Engineer: The binder covers an exposed strand, neighbouring helices and loops on a flavodoxin family protein from Desulfomicrobiaceae. It is a 68-residue minibinder.

Target: MELVLSLSPHKGGTTETLAAAVAGMRQARCLFLRDFHITPCRGCGACRQGVCPLAAGDDAEALFARVAAASRLIMVAPVYFYHVPALAKAWIDRAQTRYWSGPPAVASKPAAALLVAGRPRGEELFSGIVRTLRFFLPYLGFALGPVVGLRGVEGPGDLDACVWEAVRGGLAAWPHPEGG

Starting binder: GDDDDDDSGYVYVVKYRVPNDDDDDDDDDDYRYKIFEVYFWNEKAAKTYMEQLEEGKPDARIRLYKEQ

Backbone model:
Amino acid sequence: MELVLSLSPHKGGTTETLAAAVAGMRQARCLFLRDFHITPCRGCGACRQGVCPLAAGDDAEALFARVAAASRLIMVAPVYFYHVPALAKAWIDRAQTRYWSGPPAVASKPAAALLVAGRPRGEELFSGIVRTLRFFLPYLGFALGPVVGLRGVEGPGDLDACVWEAVRGGLAAWPHPEGG
Amino acid sequence: GDDDDDDSGYVYVVKYRVPNDDDDDDDDDDYRYKIFEVYFWNEKAAKTYMEQLEEGKPDARIRLYKEQ
């Protein structure tokens, strides 16, 4: 099943609106990171030879398992200060538990990302996020495909026809959505 | 390496701008153009997308960037 995951901490904002709309158009499941309790990794190293001591008290590993079970993934994230929001990075950092063994030998499930920036201009708005997702997603079994960077989107009303054409066009360039 | 990836270690970014021609206006800033960018991991995928843009948006100014 295809999964759309919103990385926004903000209920009802542009990122969640875009994620829900994309999921509806693709008949995908939609999850929202803000619905999950994520305690940031403390760098303790315990997971190298055991389990993460935080895992029993939050949702980080359960969300990894749900995402890793998807056959296709679309991440939808706002840009906060040239990167993903802190909550999203906290969840990504919890993949330390998977880091020690490396990604699965086969990490080829298709993933894409839609990145939403309020700024209409500026250099390097998306490159940090793109780099992070490229190295993170293989630990969940995915290979990052197209990433669509959307600028000048400050609220749901800014999701105009040109924005939707960019979203559809970028996702259409994604090969073989579900073959056979 | 994969069959369909050139596996160059590069990112290929298709960046394009579409005029906001509702208002032919003065302002050279945030509202004269809409700017879009799409990231790919091989040149073939990026060029395929550029061809789709050229057909569907003949007024778009489209450029391909190759980044490490």
């Amino acid at each position: 099943m295809e999964l759309v995951l919103s990385l926004s901490p903000h209920k009802g904002g542009t990122t969640e609106t875009l994620a829900a709309a994309v999921a509806g158009m693709r008949q995908a499941r939609c999850l929202f990171l803000r619905d999950f309790h994520i305690t940031p990794c403390r760098g303790c190293g315990a997971c190298r030879q055991g389990v993460c001591p935080l895992a029993a008290g939050d949702d980080a590993e359960a969300l990894f398992a749900r995402v890793a079970a998807a056959s296709r993934l679309i991440m939808v994230a706002p840009v906060y200060f040239y990167h993903v929001p802190a909550l999203a990075k906290a969840w990504i950092d919890r993949a330390q538990t998977r880091y020690w063994s490396g990604p699965p030998a086969v990490a080829s499930k298709p993933a894409a990302a839609l990145l939403v920036a309020g700024r209409p201009r500026g250099e390097e708005l998306f490159s940090g996020i793109v780099r992070t997702l490229r190295f993170f997603l293989p630990y969940l079994g995915f290979a990052l495909g197209p990433v669509v960077g959307l600028r000048g989107v400050e609220g749901p009303g800014d999701l105009d026809a040109c924005v939707w054409e960019a979203v559809r066009g970028g996702l259409a360039a994604w090969p073989h959505p579900e073959g056979g | 390496g994969d069959d369909d990836d050139d596996d160059s270690g590069y990112v290929y970014v298709v960046k394009y701008r579409v005029p906001n021609d509702d208002d032919d206006d003065d302002d050279d800033d945030d509202y004269r153009y809409k700017i879009f960018e799409v990231y790919f991991w091989n040149e073939k995928a990026a060029k395929t997308y550029m061809e789709q843009l050229e057909e569907g948006k003949p007024d778009a100014r489209i450029r391909l960037y190759k980044e490490q």

Analyst: All the structures and outcomes here are computed, and none is measured.

Engineer: Start with E37D and Y49F. On the binder's second strand, E37 touches target F126, pairs backbones with G149 and forms a salt bridge with R151. Binder Y49, in the helix, rests against target G169. What is the effect?

Analyst: Favourable: predicted binding improves, and this becomes the current lead. Both positions keep their contacts, so the shorter acid still reaches R151. The contacts don't explain the gain or single out either replacement.

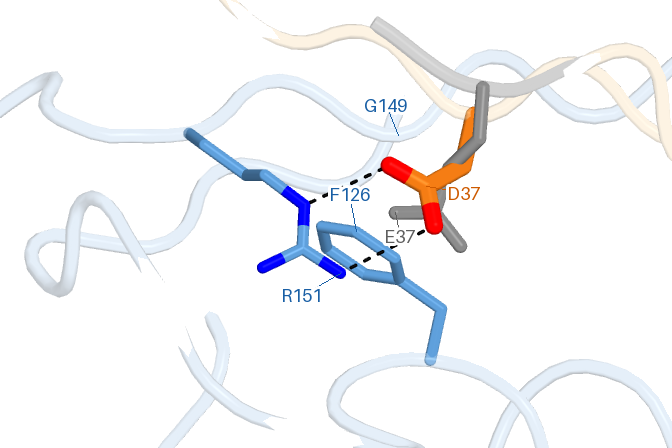
E37D beside target F126, G149 and R151, with the old side chain gray, the new one orange and target residues blue. These views use one predicted model apiece and draw its polar contacts as dashes; a bond that most other predictions lack is treated as absent in the text.

Engineer: Next come D7E, Y39A and W41Y. Binder D7 grazes target R134. Y39 lies against target F126 and V130 and pairs backbones with V147. W41 covers target V130 and R134 and hydrogen-bonds to the L144 and G145 backbones. Keep or drop?

Analyst: Drop it; predicted binding suffers badly, and no reliable complex emerges. Removing the ring at 39 plausibly empties a hydrophobic patch, though the other replacements may contribute.

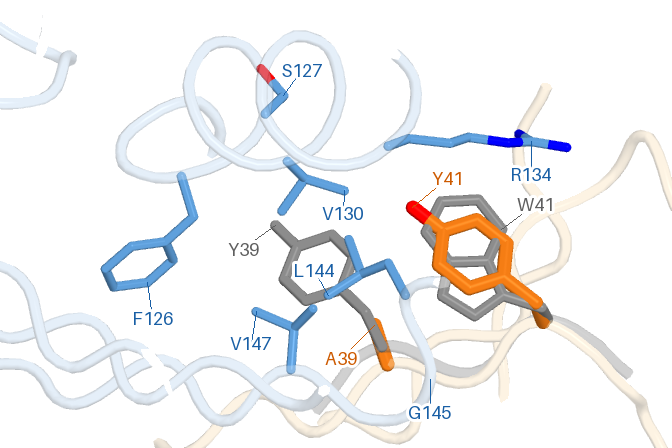
W41Y and Y39A near target F126, V130, R134 and V147.

Engineer: After Y39K alone, replacing the ring against target F126 and V130, does the binder bind more or less avidly?

Analyst: Less avidly, the prediction suggests. K39 keeps only the backbone pairing with V147, and binder W41 loses its hydrogen bonds. Charged, flexible lysine probably covers this nonpolar patch poorly.

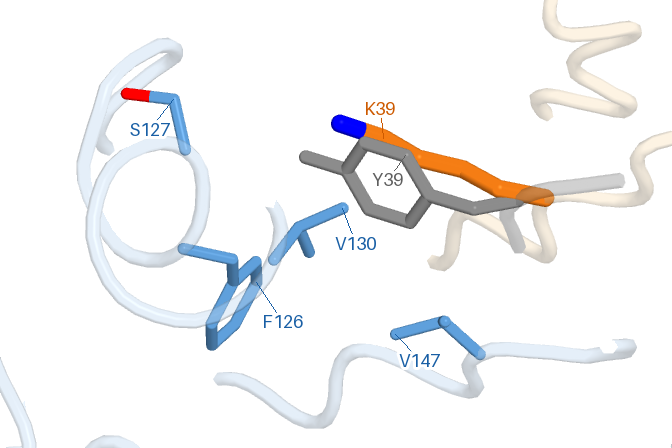
Y39K near target F126, V130 and V147.

Engineer: With D37F, replacing the acid that pairs with target R151, would the binder hold more firmly?

Analyst: No, far less firmly in the model, which cannot place it with confidence. Phenylalanine cannot form the salt bridge, and its bulk may disturb the strand pairing.

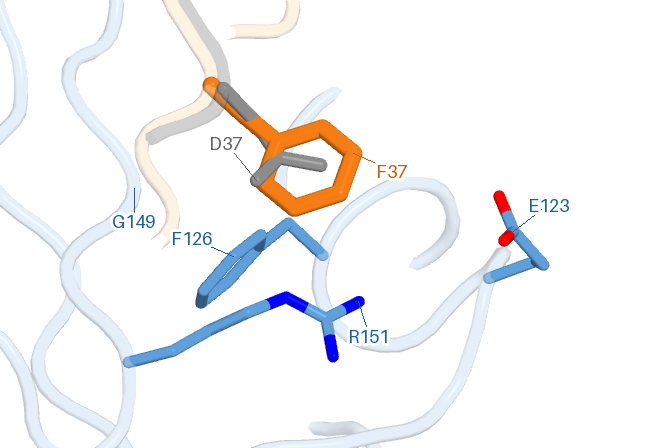
D37F near target F126, G149 and R151.

Engineer: Characterise K34R, Y39F and G56E together. Binder K34 forms a salt bridge with target D160, Y39 covers the F126 and V130 patch, and G56, in the helix, has no lasting target contact.

Analyst: Favourable: computed binding improves, and all three enter the current lead. R34 and F39 preserve the old contacts, E56 stays clear of the target, and binder Y33 has a backbone hydrogen bond to target R121 that the previous lead lacked. The hydroxyl at 39 appears dispensable, but no replacement can take sole credit.

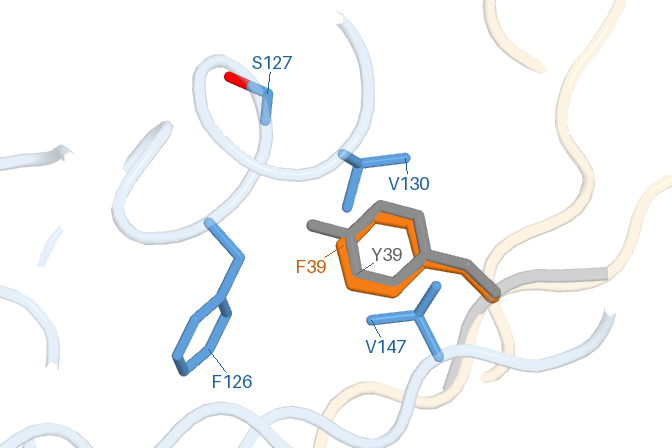
Y39F near target F126, V130 and V147.

Engineer: Would you keep R34T, F39W and F49Y? Binder R34 pairs with target D160, F39 fills the hydrophobic patch, and F49 touches target G169 and G170.

Analyst: Drop them; predicted binding falls sharply. T34 loses the salt bridge and only brushes R151, Y49 loses G170, and W39 retains its partners. The missing charge pair is a reasonable suspect, although the larger ring could also fit less well.

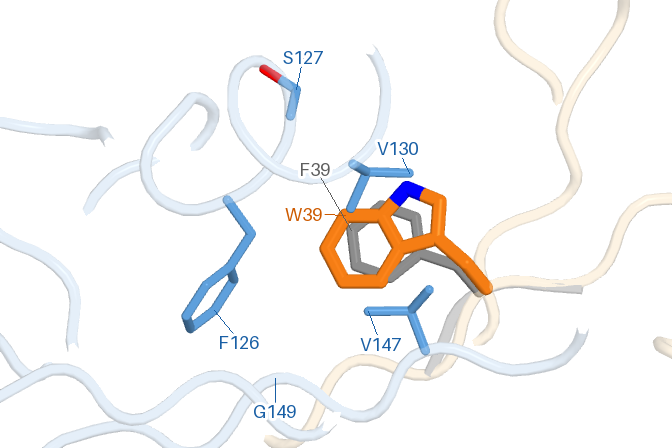
F39W near target F126, V130 and V147.

Engineer: Take R34K with I35T. Binder R34 pairs with target D160, and I35 sits against target R121 and R151. More avid or less?

Analyst: Less, according to the model. K34 keeps the salt bridge, but T35 touches only R151, and binder D30 and Y33 lose their backbone hydrogen bonds to R121. A looser hold on that target loop may matter, though the replacements aren't separated here.

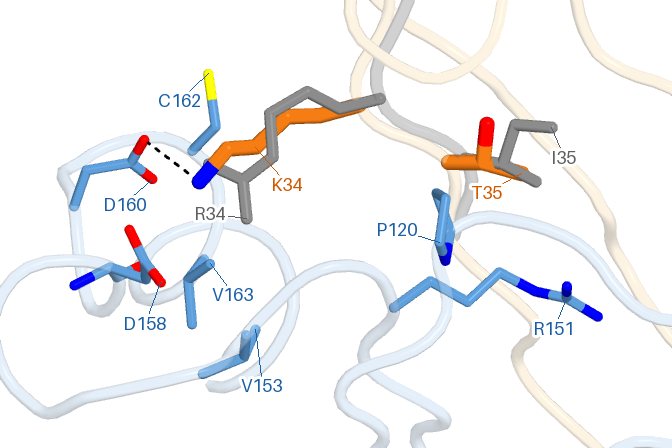
R34K and I35T near target R151 and D160.

Engineer: Binder D30, in a loop, makes a backbone hydrogen bond to target R121. Would D30S hold more firmly?

Analyst: No, about as firmly in the prediction, so the current lead stays. S30 only skims R121, suggesting that this bond contributes little by itself.

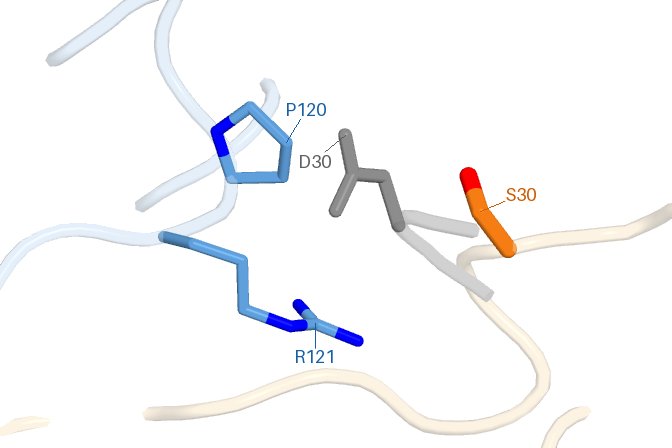
D30S near target P120 and R121.

Engineer: In the current lead, binder D7 forms a salt bridge with target R134. What does D7N do?

Analyst: It is neutral: modelled binding is essentially unaltered, and D7 stays. N7 makes only a glancing contact with R134. A salt bridge from a probably mobile, acidic tail may be worth little.

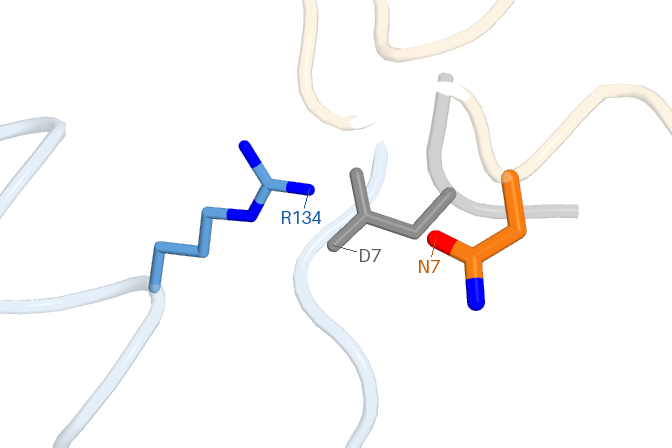
D7N near target R134.

Engineer: Keep or drop D37E with W41D? Binder D37 pairs with target R151, and W41 spreads over target V130, R134, L144 and G145.

Analyst: Either way; predicted binding hardly shifts, and the current lead stands. E37 keeps the salt bridge. D41 merely brushes L144 and G145, while binder V11 picks up target R134. Tryptophan seems less necessary than its broad footprint suggests.

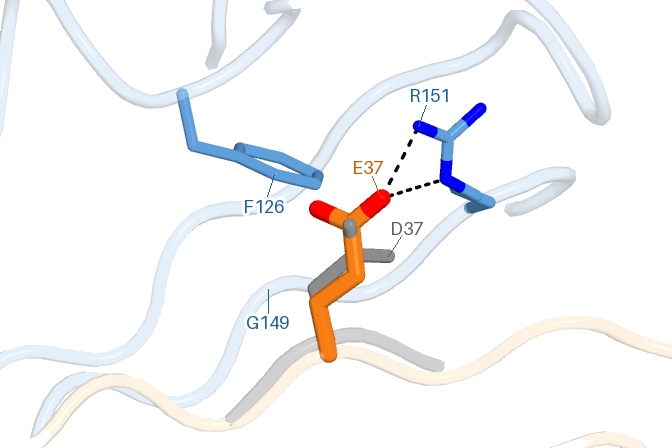
D37E near target F126, G149 and R151.

Engineer: Now Y33F, R34L and Q52E. Binder Y33 has its backbone bond to target R121, R34 pairs with D160, and Q52 lightly touches G169 and A172. More or less avid?

Analyst: Much less, as modelled. F33 and E52 have no persistent contacts, and L34 trades the salt bridge for contact with target C162. Binder D30 and I35 also lose R121. Losing both the charge pair and the loop contacts probably hurts.

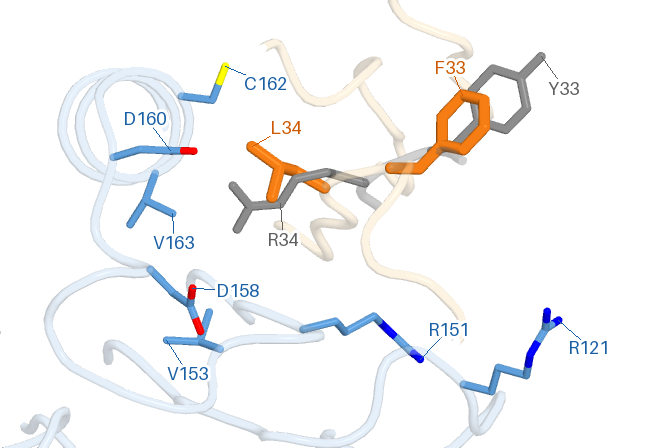
R34L and Y33F near target R121, D160 and C162.

Engineer: Would R32N, D37V and F39Y give a firmer hold? Binder R32 grazes target R121, D37 pairs with R151, and F39 covers F126 and V130.

Analyst: No, a far weaker one is predicted. N32 drifts off the target, and Y39 keeps the ring's contacts. V37 retains F126 and the backbone pairing but loses R151. Since earlier leads carried Y39, the missing acid is the likelier cause.

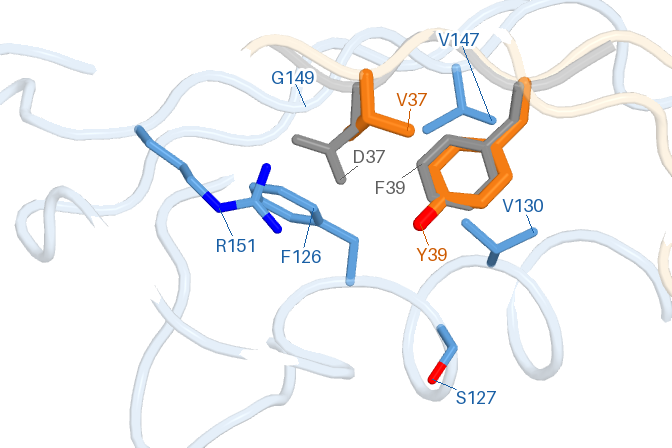
F39Y and D37V near target F126, V130 and R151.

Engineer: Characterise R32L, R34Q and D37N. Binder R32 brushes target R121, while R34 and D37 pair with D160 and R151 respectively.

Analyst: Strongly unfavourable: the prediction yields no trustworthy binding arrangement. Amides can hydrogen-bond but carry no charge, so forfeiting both salt bridges is the likely explanation.

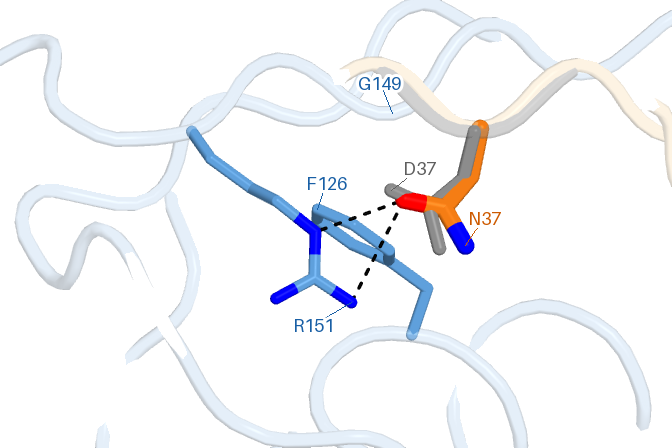
D37N near target F126, G149 and R151.

Engineer: Binder K15, on the first strand, sits close to the like charge of target R151. Would you keep K15Q?

Analyst: Drop it; predicted binding suffers. Q15 removes the apparent repulsion and makes faint contact with R151, so the contacts don't explain the loss. Perhaps the positive charge helps with nearby target E123.

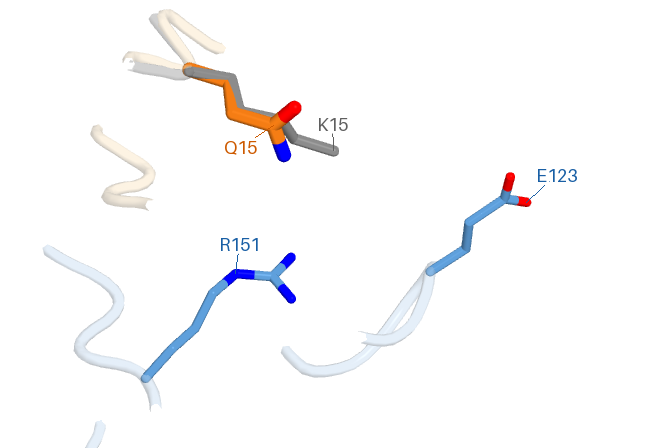
K15Q near target E123 and R151.

Engineer: Binder W41, just past the second strand, touches target V130 and R134 and bonds to the L144 and G145 backbones. After W41M, is binding more or less avid?

Analyst: More avid, the model indicates, and M41 joins the current lead. It touches just R134 and L144, without those hydrogen bonds, while binder G9 gains a backbone hydrogen bond to R134. The slimmer, flexible side chain may let the neighbouring binder segment settle against the target.

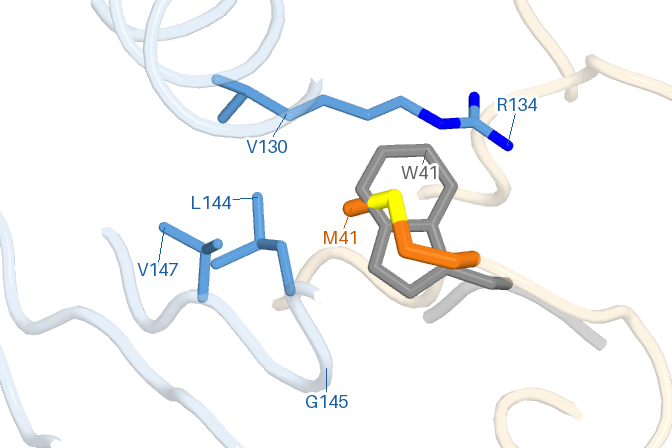
W41M near target V130, R134, L144 and G145.

Engineer: Would I35T with E67I hold more firmly? Binder I35 lies against target R121 and R151, and E67, on the third strand, skims S127.

Analyst: No, the computed hold is about the same, so neither is carried forward. I67 still skims S127. Binder T35 and Y33 lose R121, but R34 gains a hydrogen bond to the target's R151 backbone, possibly compensating.

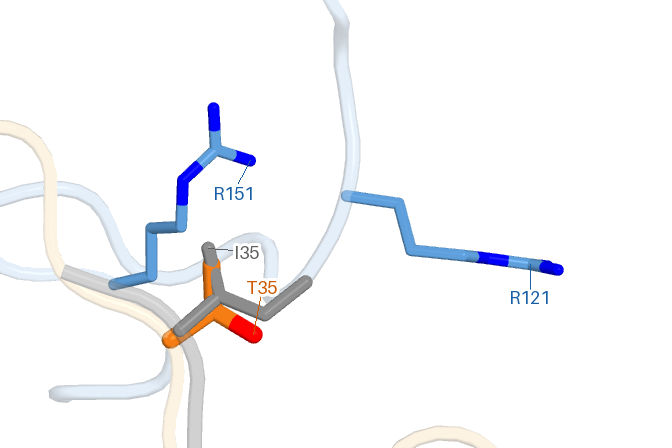
I35T near target R121 and R151.

Engineer: What about V11I, K15R and I35T? Binder V11 touches target V130, K15 is near R151, and I35 contacts R121 and R151.

Analyst: Neutral: predicted binding barely moves, and the current lead remains. I11 adds target R131, and R15 bonds to the E123 backbone, while T35 again loses R121. Gains and losses may cancel. T35 is tolerated in these later variants, which hints that R34K contributed to the earlier setback.

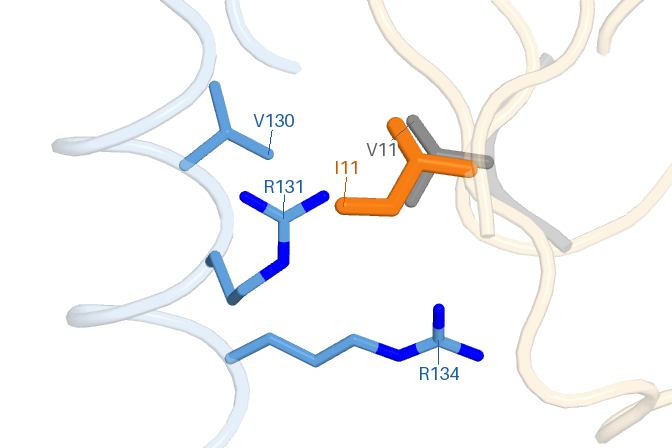
V11I near target V130, R131 and R134.

Engineer: Keep or drop Y33W with D37R? Binder Y33 makes its backbone bond to target R121, and D37 pairs with R151.

Analyst: Drop it; modelled binding suffers. W33 has no stable contact, and binder I35 loses both target arginines. R37 keeps the backbone pairing and finds a salt bridge with target E123, but puts a positive charge beside R151. The new pair apparently cannot offset these losses.

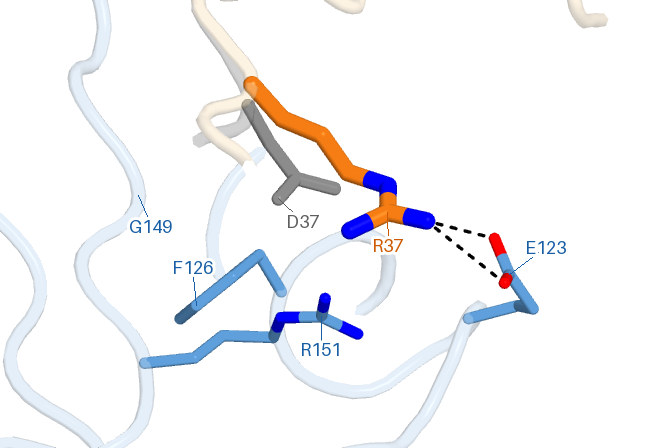
D37R near target E123, F126, G149 and R151.

Engineer: Which design comes out best overall?

Analyst: The W41M variant, which also carries K34R, E37D, Y39F, Y49F and G56E. Its predicted binding is far better than the starting binder's, and its modelled interface is confident.

Its sequence: GDDDDDDSGYVYVVKYRVPNDDDDDDDDDDYRYRIFDVFFMNEKAAKTFMEQLEEEKPDARIRLYKEQ

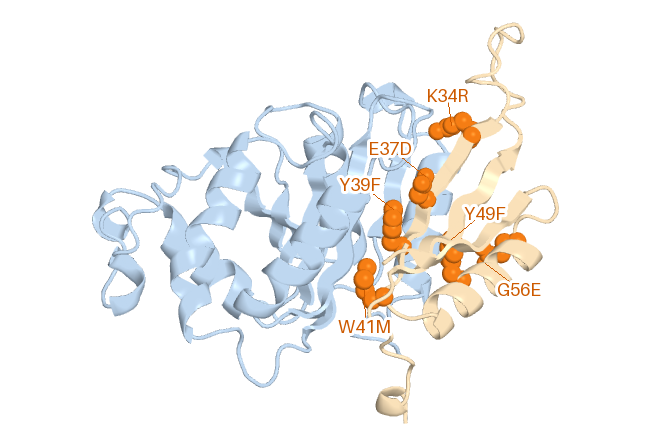
The final complex, with the target pale blue, the binder pale orange and side chains that differ from the start as orange spheres.

Engineer: What does this target want from a binder?

Analyst: The predictions favour a strand that pairs backbones with target V147 and G149 through binder positions 39 and 37. They favour an acid at 37 for target R151, a positive residue at 34, probably arginine, for D160, and phenylalanine or tyrosine at 39 over F126 and V130. Methionine is preferred to tryptophan at 41, and a positive charge to glutamine at 15.

Binder F36, V38 and F40 add nonpolar contact with the target's strand and adjoining helix, though they were never varied, and F49 rests over target G169 and G170. Binder positions 7, 30 and 35 look more forgiving. The changes to avoid, going by the predictions, are removing the charge at 34, neutralising or reversing it at 37, and giving up the aromatic ring at 39.